A minibinder for a DUF4926 domain-containing protein

The starting design is a small helical binder resting against the strands and loops of a DUF4926 domain-containing protein from Prochlorothrix hollandica.

Target: MTYTTTLATTLQLFDLVVLNQDFPIDHLRRGEIGTVVEVFDQNSDRPAYEVEFIDDEGQPLALVTLTLDQLLPLTPTQYHRIQRIIQDLKALYAELDHTYPGNPTMVGIKTLERIETNPSLKQRITKAGKEAGLAAIEAALDHPAVTITMAGIKGFVEG

Starting binder: SSEEFVEFLRDRVSKKQFAQLKELYDLGAKEGKLEEVLEKAEEFKKESSTRVFKLAVEELVRLLQ

The predicted pose of the binder on its target:
Amino acid sequence: MTYTTTLATTLQLFDLVVLNQDFPIDHLRRGEIGTVVEVFDQNSDRPAYEVEFIDDEGQPLALVTLTLDQLLPLTPTQYHRIQRIIQDLKALYAELDHTYPGNPTMVGIKTLERIETNPSLKQRITKAGKEAGLAAIEAALDHPAVTITMAGIKGFVEG
Amino acid sequence: SSEEFVEFLRDRVSKKQFAQLKELYDLGAKEGKLEEVLEKAEEFKKESSTRVFKLAVEELVRLLQ
């Protein structure tokens, strides 16, 4: 059985989605990933979706009604690629924080160097970027080096 | 299949919730204890705080029957 989303005009239960804008009242940022848990008005011109967002501990963050123009669907393959990249970058930050304590500029620079010298990681990041995954990666990283890291990544993905 | 569905949910539920899904799968698919599956599924749903986990338990039970 496959619970997948194509680039169709409608979503279904268990589909994965990425927010394409901020929702500050709900404490959600562009790039947050959620799961469709209800579909409203599915036969109309404007279906709405109840989307649940959870934290890393599996606790509810938000339950929000959204429309397609606020969402980007993800396949399970795209989702797993994004999650692997997040894990790899968090591991690099953890390692480099020990090498360059209190120096997020150097952590960011060295993270980018590590990406450049790891063709498999660079290719996965580039592919995720072409699938609109960079916002999700950025939203998941909680580190002062994120701004430098993402600027460098966007540079080689977009340009 | 029920096994594929459980793996599909690995990263969308908590570690505890994933272990609960695996327990239901093992009881149903490996041990054939469907009565125990139904009983534990109701317990797991009652303690859950998320809609995605409750829906996942319901779908897994359906696939195991």
């Amino acid at each position: 059985m496959t619970y997948t989303t194509t680039l169709a005009t409608t979503l279904q239960l268990f589909d994965l989605v990425v927010l394409n804008q901020d929702f500050p009242i709900d404490h959600l940022r562009r790039g947050e990933i959620g799961t469709v848990v209800e579909v409203f008005d599915q036969n109309s011109d404007r279906p709405a979706y109840e989307v649940e967002f959870i934290d890393d501990e599996g606790q509810p963050l938000a339950l929000v009604t959204l429309t397609l123009d606020q969402l980007l669907p993800l396949t399970p393959t795209q989702y797993h690629r994004i999650q692997r990249i997040i894990q790899d970058l968090k591991a690099l930050y953890a390692e480099l924080d020990h090498t360059y304590p209190g120096n997020p500029t150097m952590v960011g620079i060295k993270t980018l160097e590590r990406i450049e010298t790891n063709p498999s990681l660079k290719q996965r990041i580039t592919k995720a970027g072409k699938e609109a995954g960079l916002a999700a990666i950025e939203a998941a990283l909680d580190h002062p080096a994120v701004t430098i890291t993402m600027a460098g990544i966007k540079g080689f993905v977009e340009g | 299949s029920s096994e594929e569905f459980v793996e599909f949910l690995r990263d969308r539920v908590s570690k505890k919730q994933f272990a609960q899904l695996k327990e239901l799968y093992d009881l149903g698919a490996k041990e054939g204890k469907l009565e125990e599956v139904l009983e534990k599924a109701e317990e797991f749903k009652k303690e859950s705080s998320t809609r995605v986990f409750k829906l996942a338990v319901e779908e897994l039970v359906r696939l195991l029957q």

The binder's first helix gathers Phe5, Phe8 and Leu9 around target Phe14, whose backbone hydrogen-bonds to binder Arg12. From the fourth helix, Val52 and Leu55 reach the same ring, while Arg51 forms a salt bridge with target Glu38. Arg51 and Val52 also use their backbones to hydrogen-bond to target Glu52, and the binder's loop residue Thr50 lies against target Ile54, Gln59 and Pro60.

However believable they look, all structures and binding effects here are computed, not measured. Each round makes swaps in the binder and compares the result with the incumbent, the best design so far.

1. Is the predicted effect of threonine 50 to tyrosine, with leucine 55 to histidine, positive, negative or null? Negative. Tyr50 trades target Gln59 for Glu52, while His55 keeps target Phe14 but trades Val37 for Leu13. A polar ring may suit this hydrophobic patch less well than leucine, though either swap could be responsible.

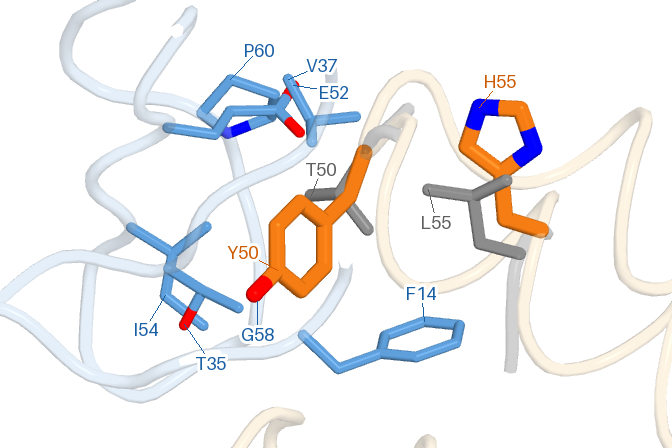
Threonine 50 to tyrosine and leucine 55 to histidine, with old side chains gray, new ones orange, and target residues including Phe14, Val37 and Ile54 blue. Throughout, dashed lines are the polar contacts of just the one model drawn; the text counts only contacts that most of the models share.

2. Is glutamate 31 to lysine expected to enhance or reduce affinity? Neither. Both side chains, on the binder's second helix, lack lasting contact with the target, so the charge reversal probably goes unfelt.

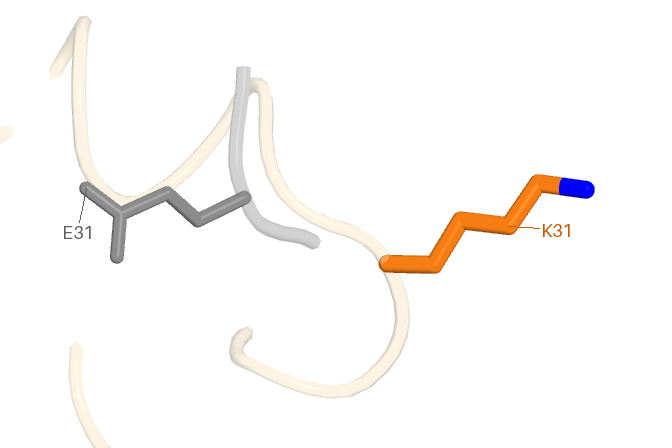
Glutamate 31 to lysine, with the old binder overlaid on the new pose and no target residue near enough to draw.

3. Does valine 52 to leucine reduce predicted binding? No, binding holds. Leucine keeps the backbone hydrogen bond and the contacts with target Phe14 and Thr35, and also reaches Ile54. The extra contact brings no clear gain, so the incumbent stays.

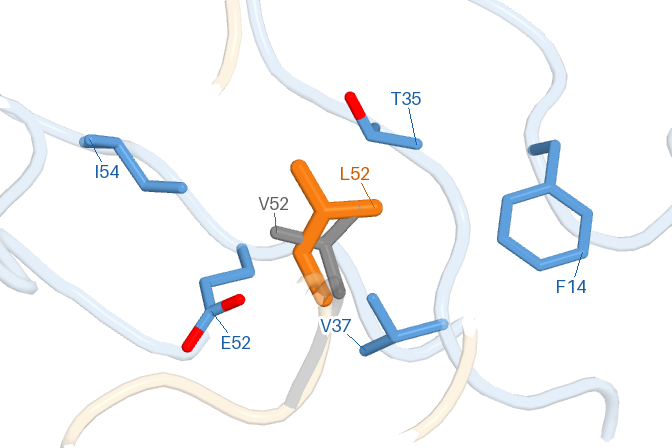
Valine 52 to leucine beside target Phe14, Thr35 and Ile54.

4. Is the serine 14 to phenylalanine variant modelled to bind worse than the incumbent? Yes, it is worse. The binder's loop serine only grazes target Glu57 and Gly58, whereas phenylalanine presses against both. That acidic loop probably offers an oily ring little reward.

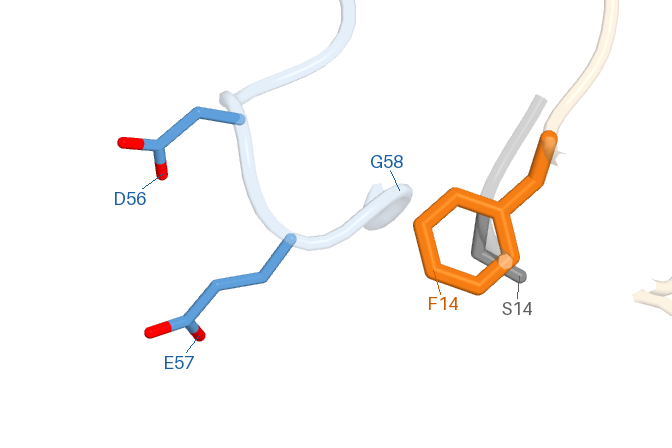
Serine 14 to phenylalanine beside target Asp56, Glu57 and Gly58.

5. Alanine 56 to arginine: good idea or bad idea? Bad idea; predicted binding drops sharply. The alanine, on the fourth helix, just brushes target Phe14. With arginine, no reliable pose emerges, so there are no new contacts to inspect. A long, charged side chain may not fit beside this hydrophobic cluster.

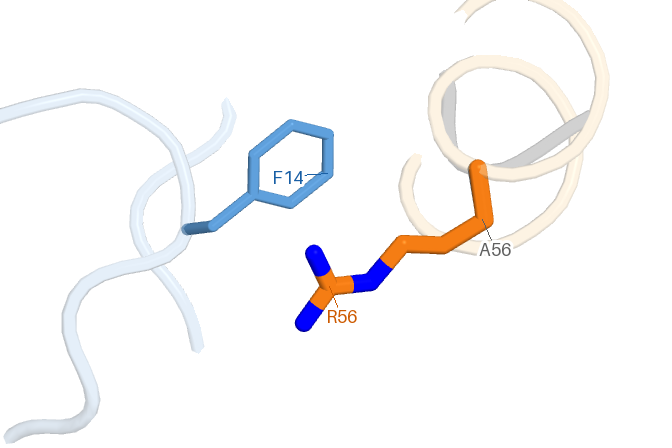
Alanine 56 to arginine near target Phe14.

6. How does serine 1 to valine rate for predicted binding? Neutral, most likely. The binder's first residue has no stable hold on the target in either form, and small contact gains elsewhere make no evident difference.

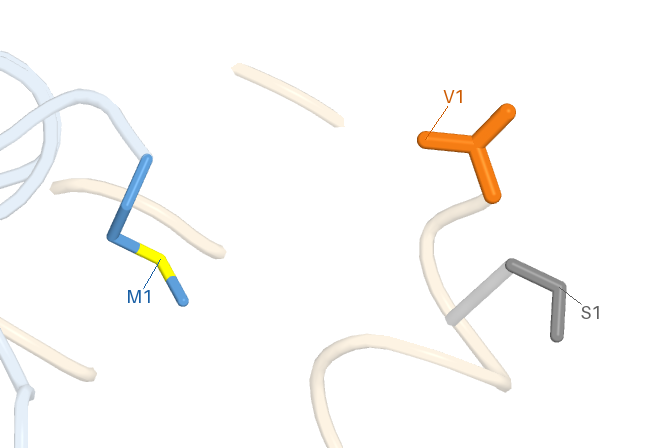
Serine 1 to valine near target Met1.

7. What is the computed effect of phenylalanine 5 to tryptophan with arginine 51 to isoleucine? Null. Trp5 still lies against target Phe14. Ile51 gives up the salt bridge to target Glu38, but keeps Val37 and the backbone hydrogen bond, and adds packing against Glu52 and Leu63. Hydrophobic contact may make up for the lost charge pair, or Trp5 may compensate.

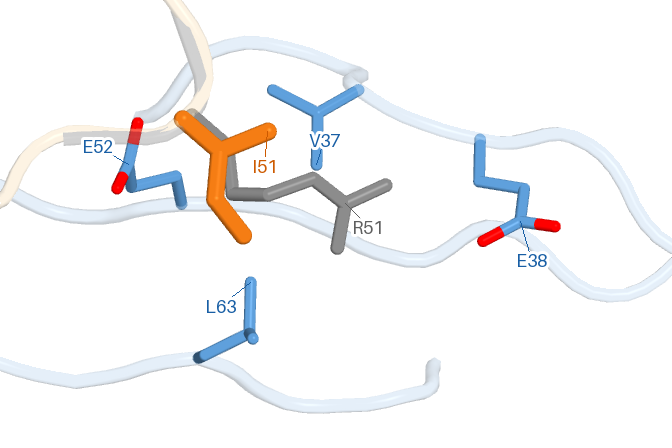
Arginine 51 to isoleucine among target Val37, Glu38, Glu52 and Leu63.

8. Should valine 52 to tyrosine raise or lower affinity? It is expected to do neither. Tyrosine keeps target Thr35 and the backbone hydrogen bond but leaves Phe14. Binder Arg12 loses its hydrogen bond to that residue and, with Asp11, picks up target Pro76. This design seems to absorb the larger ring by rearranging.

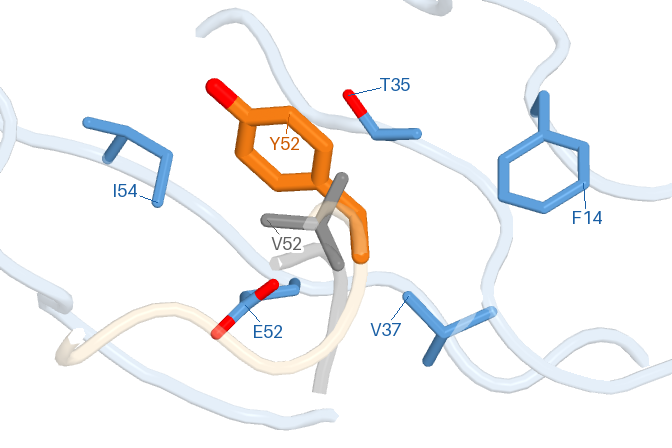
Valine 52 to tyrosine near target Phe14, Thr35 and Glu52.

9. Does leucine 9 to lysine weaken modelled binding? No, it holds. Lysine still touches target Phe14, plausibly through its hydrocarbon stem. Binder Phe5 and Phe8 both lose that ring, suggesting that not every first-helix contact with it is essential.

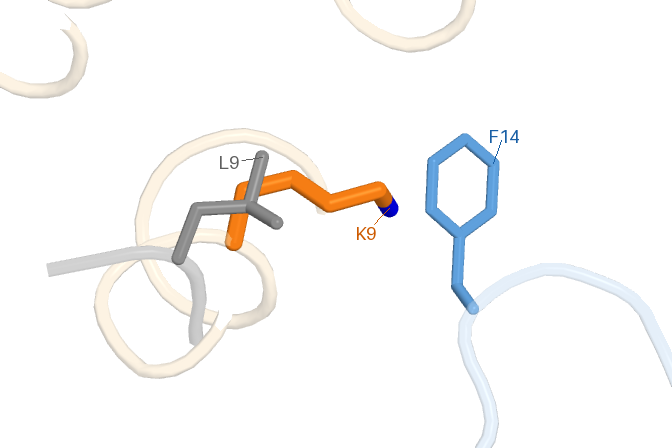
Leucine 9 to lysine beside target Phe14.

10. Is the variant with threonine 50 and leucine 55 both changed to isoleucine predicted to be worse than the incumbent? Yes. Ile50 keeps threonine's partners, and Ile55 adds target Leu13 to Phe14 and Val37, while binder Ser49 slips off target Pro60. The contacts offer no clear explanation, and the two swaps cannot be separated.

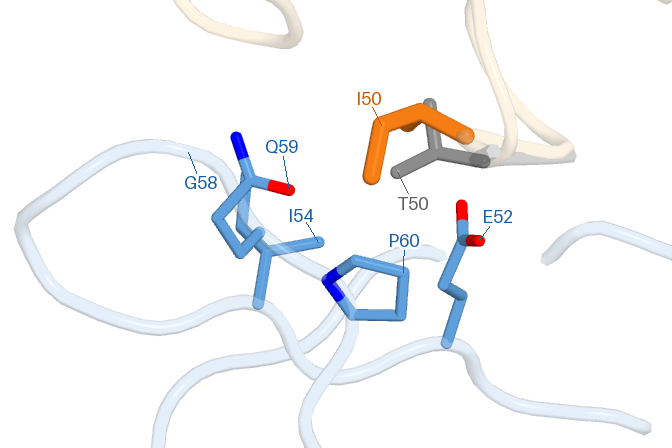
Threonine 50 to isoleucine beside target Ile54, Gln59 and Pro60.

11. Phenylalanine 5 to isoleucine with arginine 51 to tyrosine: good or bad for binding? Bad; computed binding falls. Ile5 no longer holds target Phe14, nor does binder Val52. Tyr51 exchanges the salt bridge for contact with target Leu63. Round 7 loses that bridge at no net cost, so thinner cover on Phe14 may contribute, although round 9 tolerates some thinning.

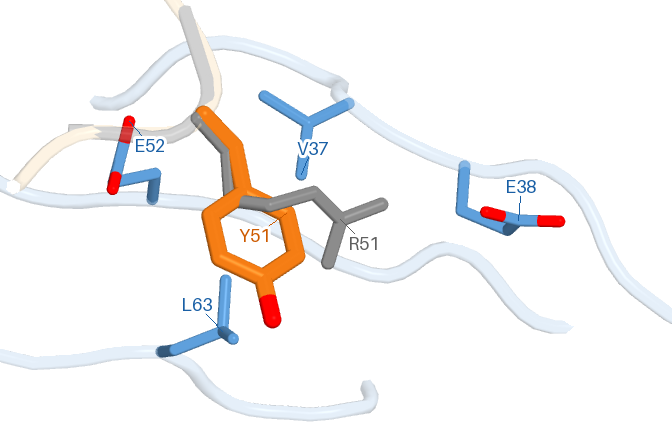
Arginine 51 to tyrosine among target Val37, Glu38, Glu52 and Leu63.

12. How does threonine 50 to serine rate in the predictions? Beneficial, most likely. Serine gives up packing against target Ile54, Gln59 and Pro60 and hydrogen-bonds to Glu52 instead. Binder Gln17 gains a hydrogen bond to the backbone of target Gly58, while binder Ser14 meets target Glu57 and Val52 meets target Val37. Shedding a methyl group may let the hydroxyl find its partner and the binder settle. This design becomes the incumbent.

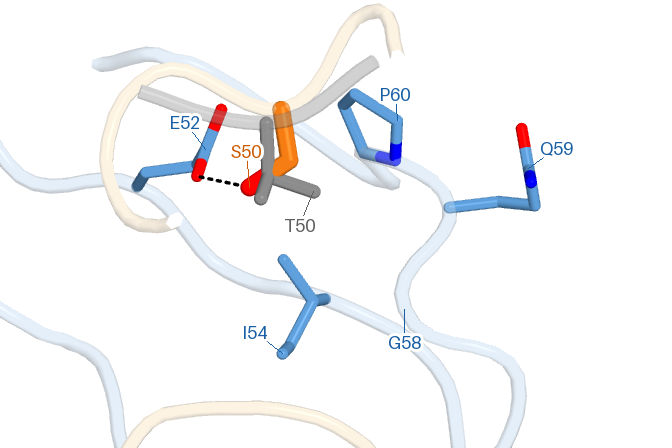
Threonine 50 to serine beside target Glu52, Ile54, Gln59 and Pro60.

13. With Ser50 in place, is the predicted effect of valine 52 to leucine positive, negative or null? Negative. Leucine retains target Phe14, Thr35, Val37 and the backbone hydrogen bond, but loses valine's packing against Glu52. The same swap is neutral in round 3, so the resettled interface may have less room to spare.

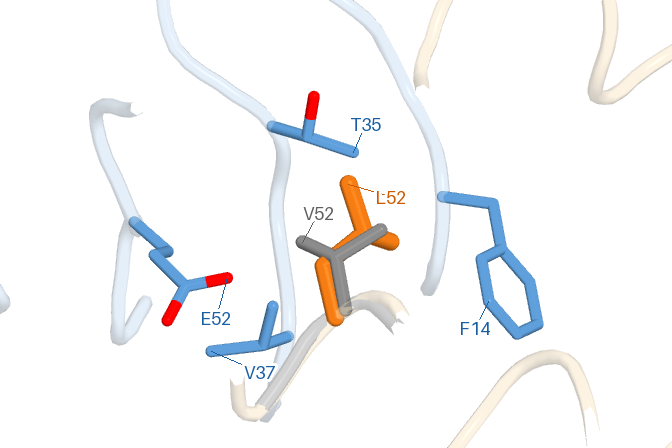
Valine 52 to leucine among target Phe14, Thr35, Val37 and Glu52.

14. Is phenylalanine 8 to tyrosine with valine 52 to tyrosine expected to enhance or reduce affinity? To reduce it greatly. Both original residues touch target Phe14, and the variant finds no trustworthy pose. Tyr52 is tolerated in round 8, so the cause could be Tyr8, less room in the Ser50 design, or a combination.

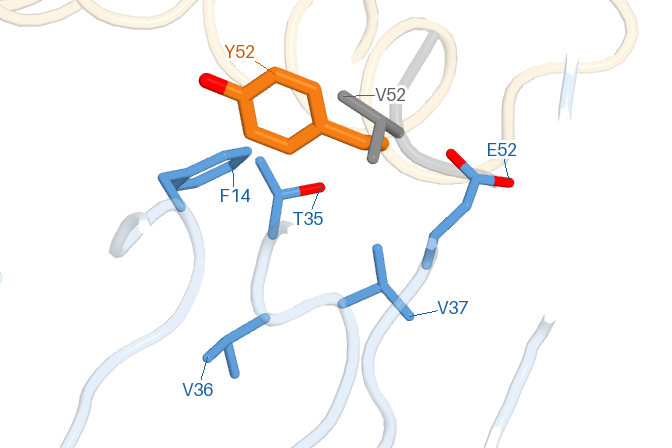
Valine 52 to tyrosine near target Phe14, Thr35, Val37 and Glu52.

15. Does changing both serine 50 and leucine 55 to tyrosine reduce predicted binding? Yes, it does. Tyr55 keeps leucine's partners, target Phe14 and Val37. Tyr50 lies against target Glu52, Ile54 and Pro60 but forfeits serine's hydrogen bond. That loss is a plausible cause, though bulk at position 55 may also matter.

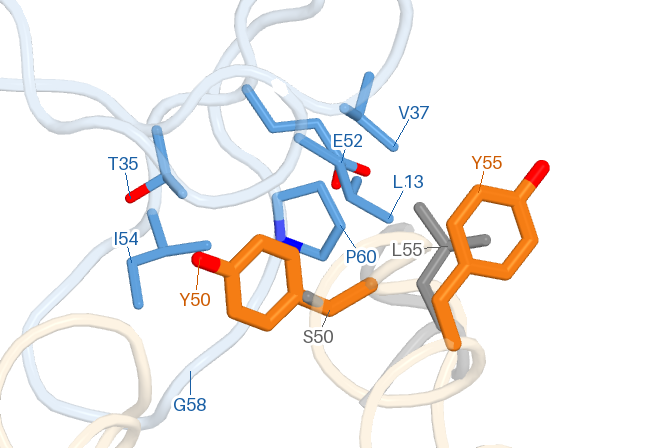
Serine 50 and leucine 55 to tyrosine near target Val37, Glu52, Ile54 and Pro60.

16. Is the variant with phenylalanine 8 to alanine and leucine 9 to methionine a worse predicted binder than the incumbent? No, it is better. Ala8 lets go of target Phe14, while Met9 maintains leucine's contact with it. Removing a ring and adding a flexible chain may ease the fit, but neither swap is tested alone. Both are carried forward.

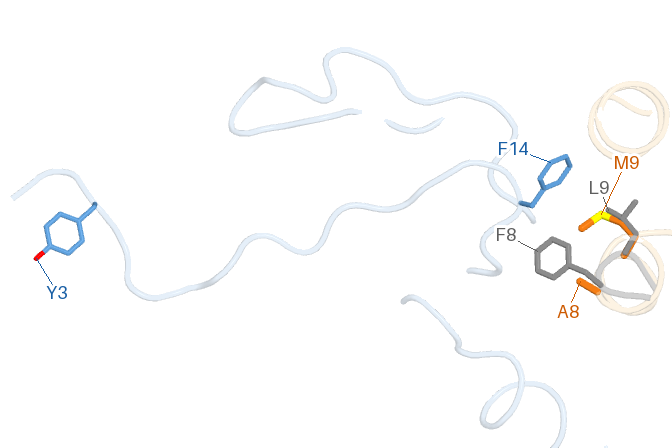
Phenylalanine 8 to alanine and leucine 9 to methionine near target Tyr3 and Phe14.

The best design carries Ala8, Met9 and Ser50. It is predicted to bind far better than the start, with a confidently modelled interface.

Final binder: SSEEFVEAMRDRVSKKQFAQLKELYDLGAKEGKLEEVLEKAEEFKKESSSRVFKLAVEELVRLLQ

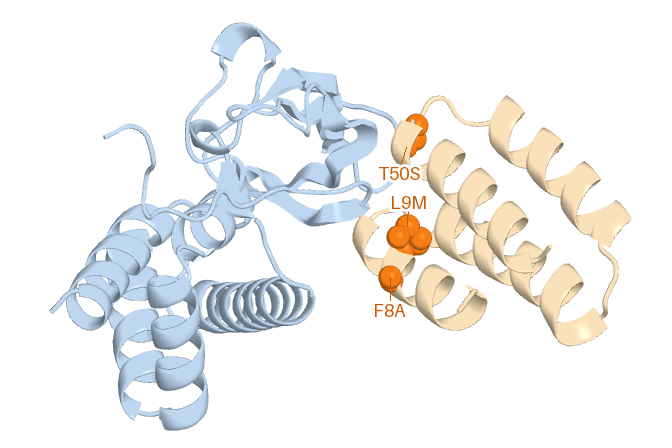
The final complex, with the target pale blue, the binder pale orange and the side chains that differ from the start as orange spheres.

The predictions favor a hydrophobic cradle for target Phe14, made here by binder Phe5, Met9 and Leu55, with Arg12 hydrogen-bonding to its backbone. Position 8 needs no ring, at least alongside Met9. At target Glu52 they favor a small hydroxyl from binder position 50, backbone hydrogen bonds from 51 and 52, and compact valine at 52 once Ser50 is present. Binder Arg51 pairs with target Glu38 and Glu50 in the final design, though isoleucine serves in an earlier one together with Trp5. At the rim, binder Asp11 hydrogen-bonds to target His80, and Gln17 to target Gly58.

The predictions argue against arginine at binder position 56, phenylalanine at 14, tyrosines at both 8 and 52, and isoleucine at 5 with tyrosine at 51. They also disfavor every tested pairing of a larger residue at 50 with a replacement for Leu55.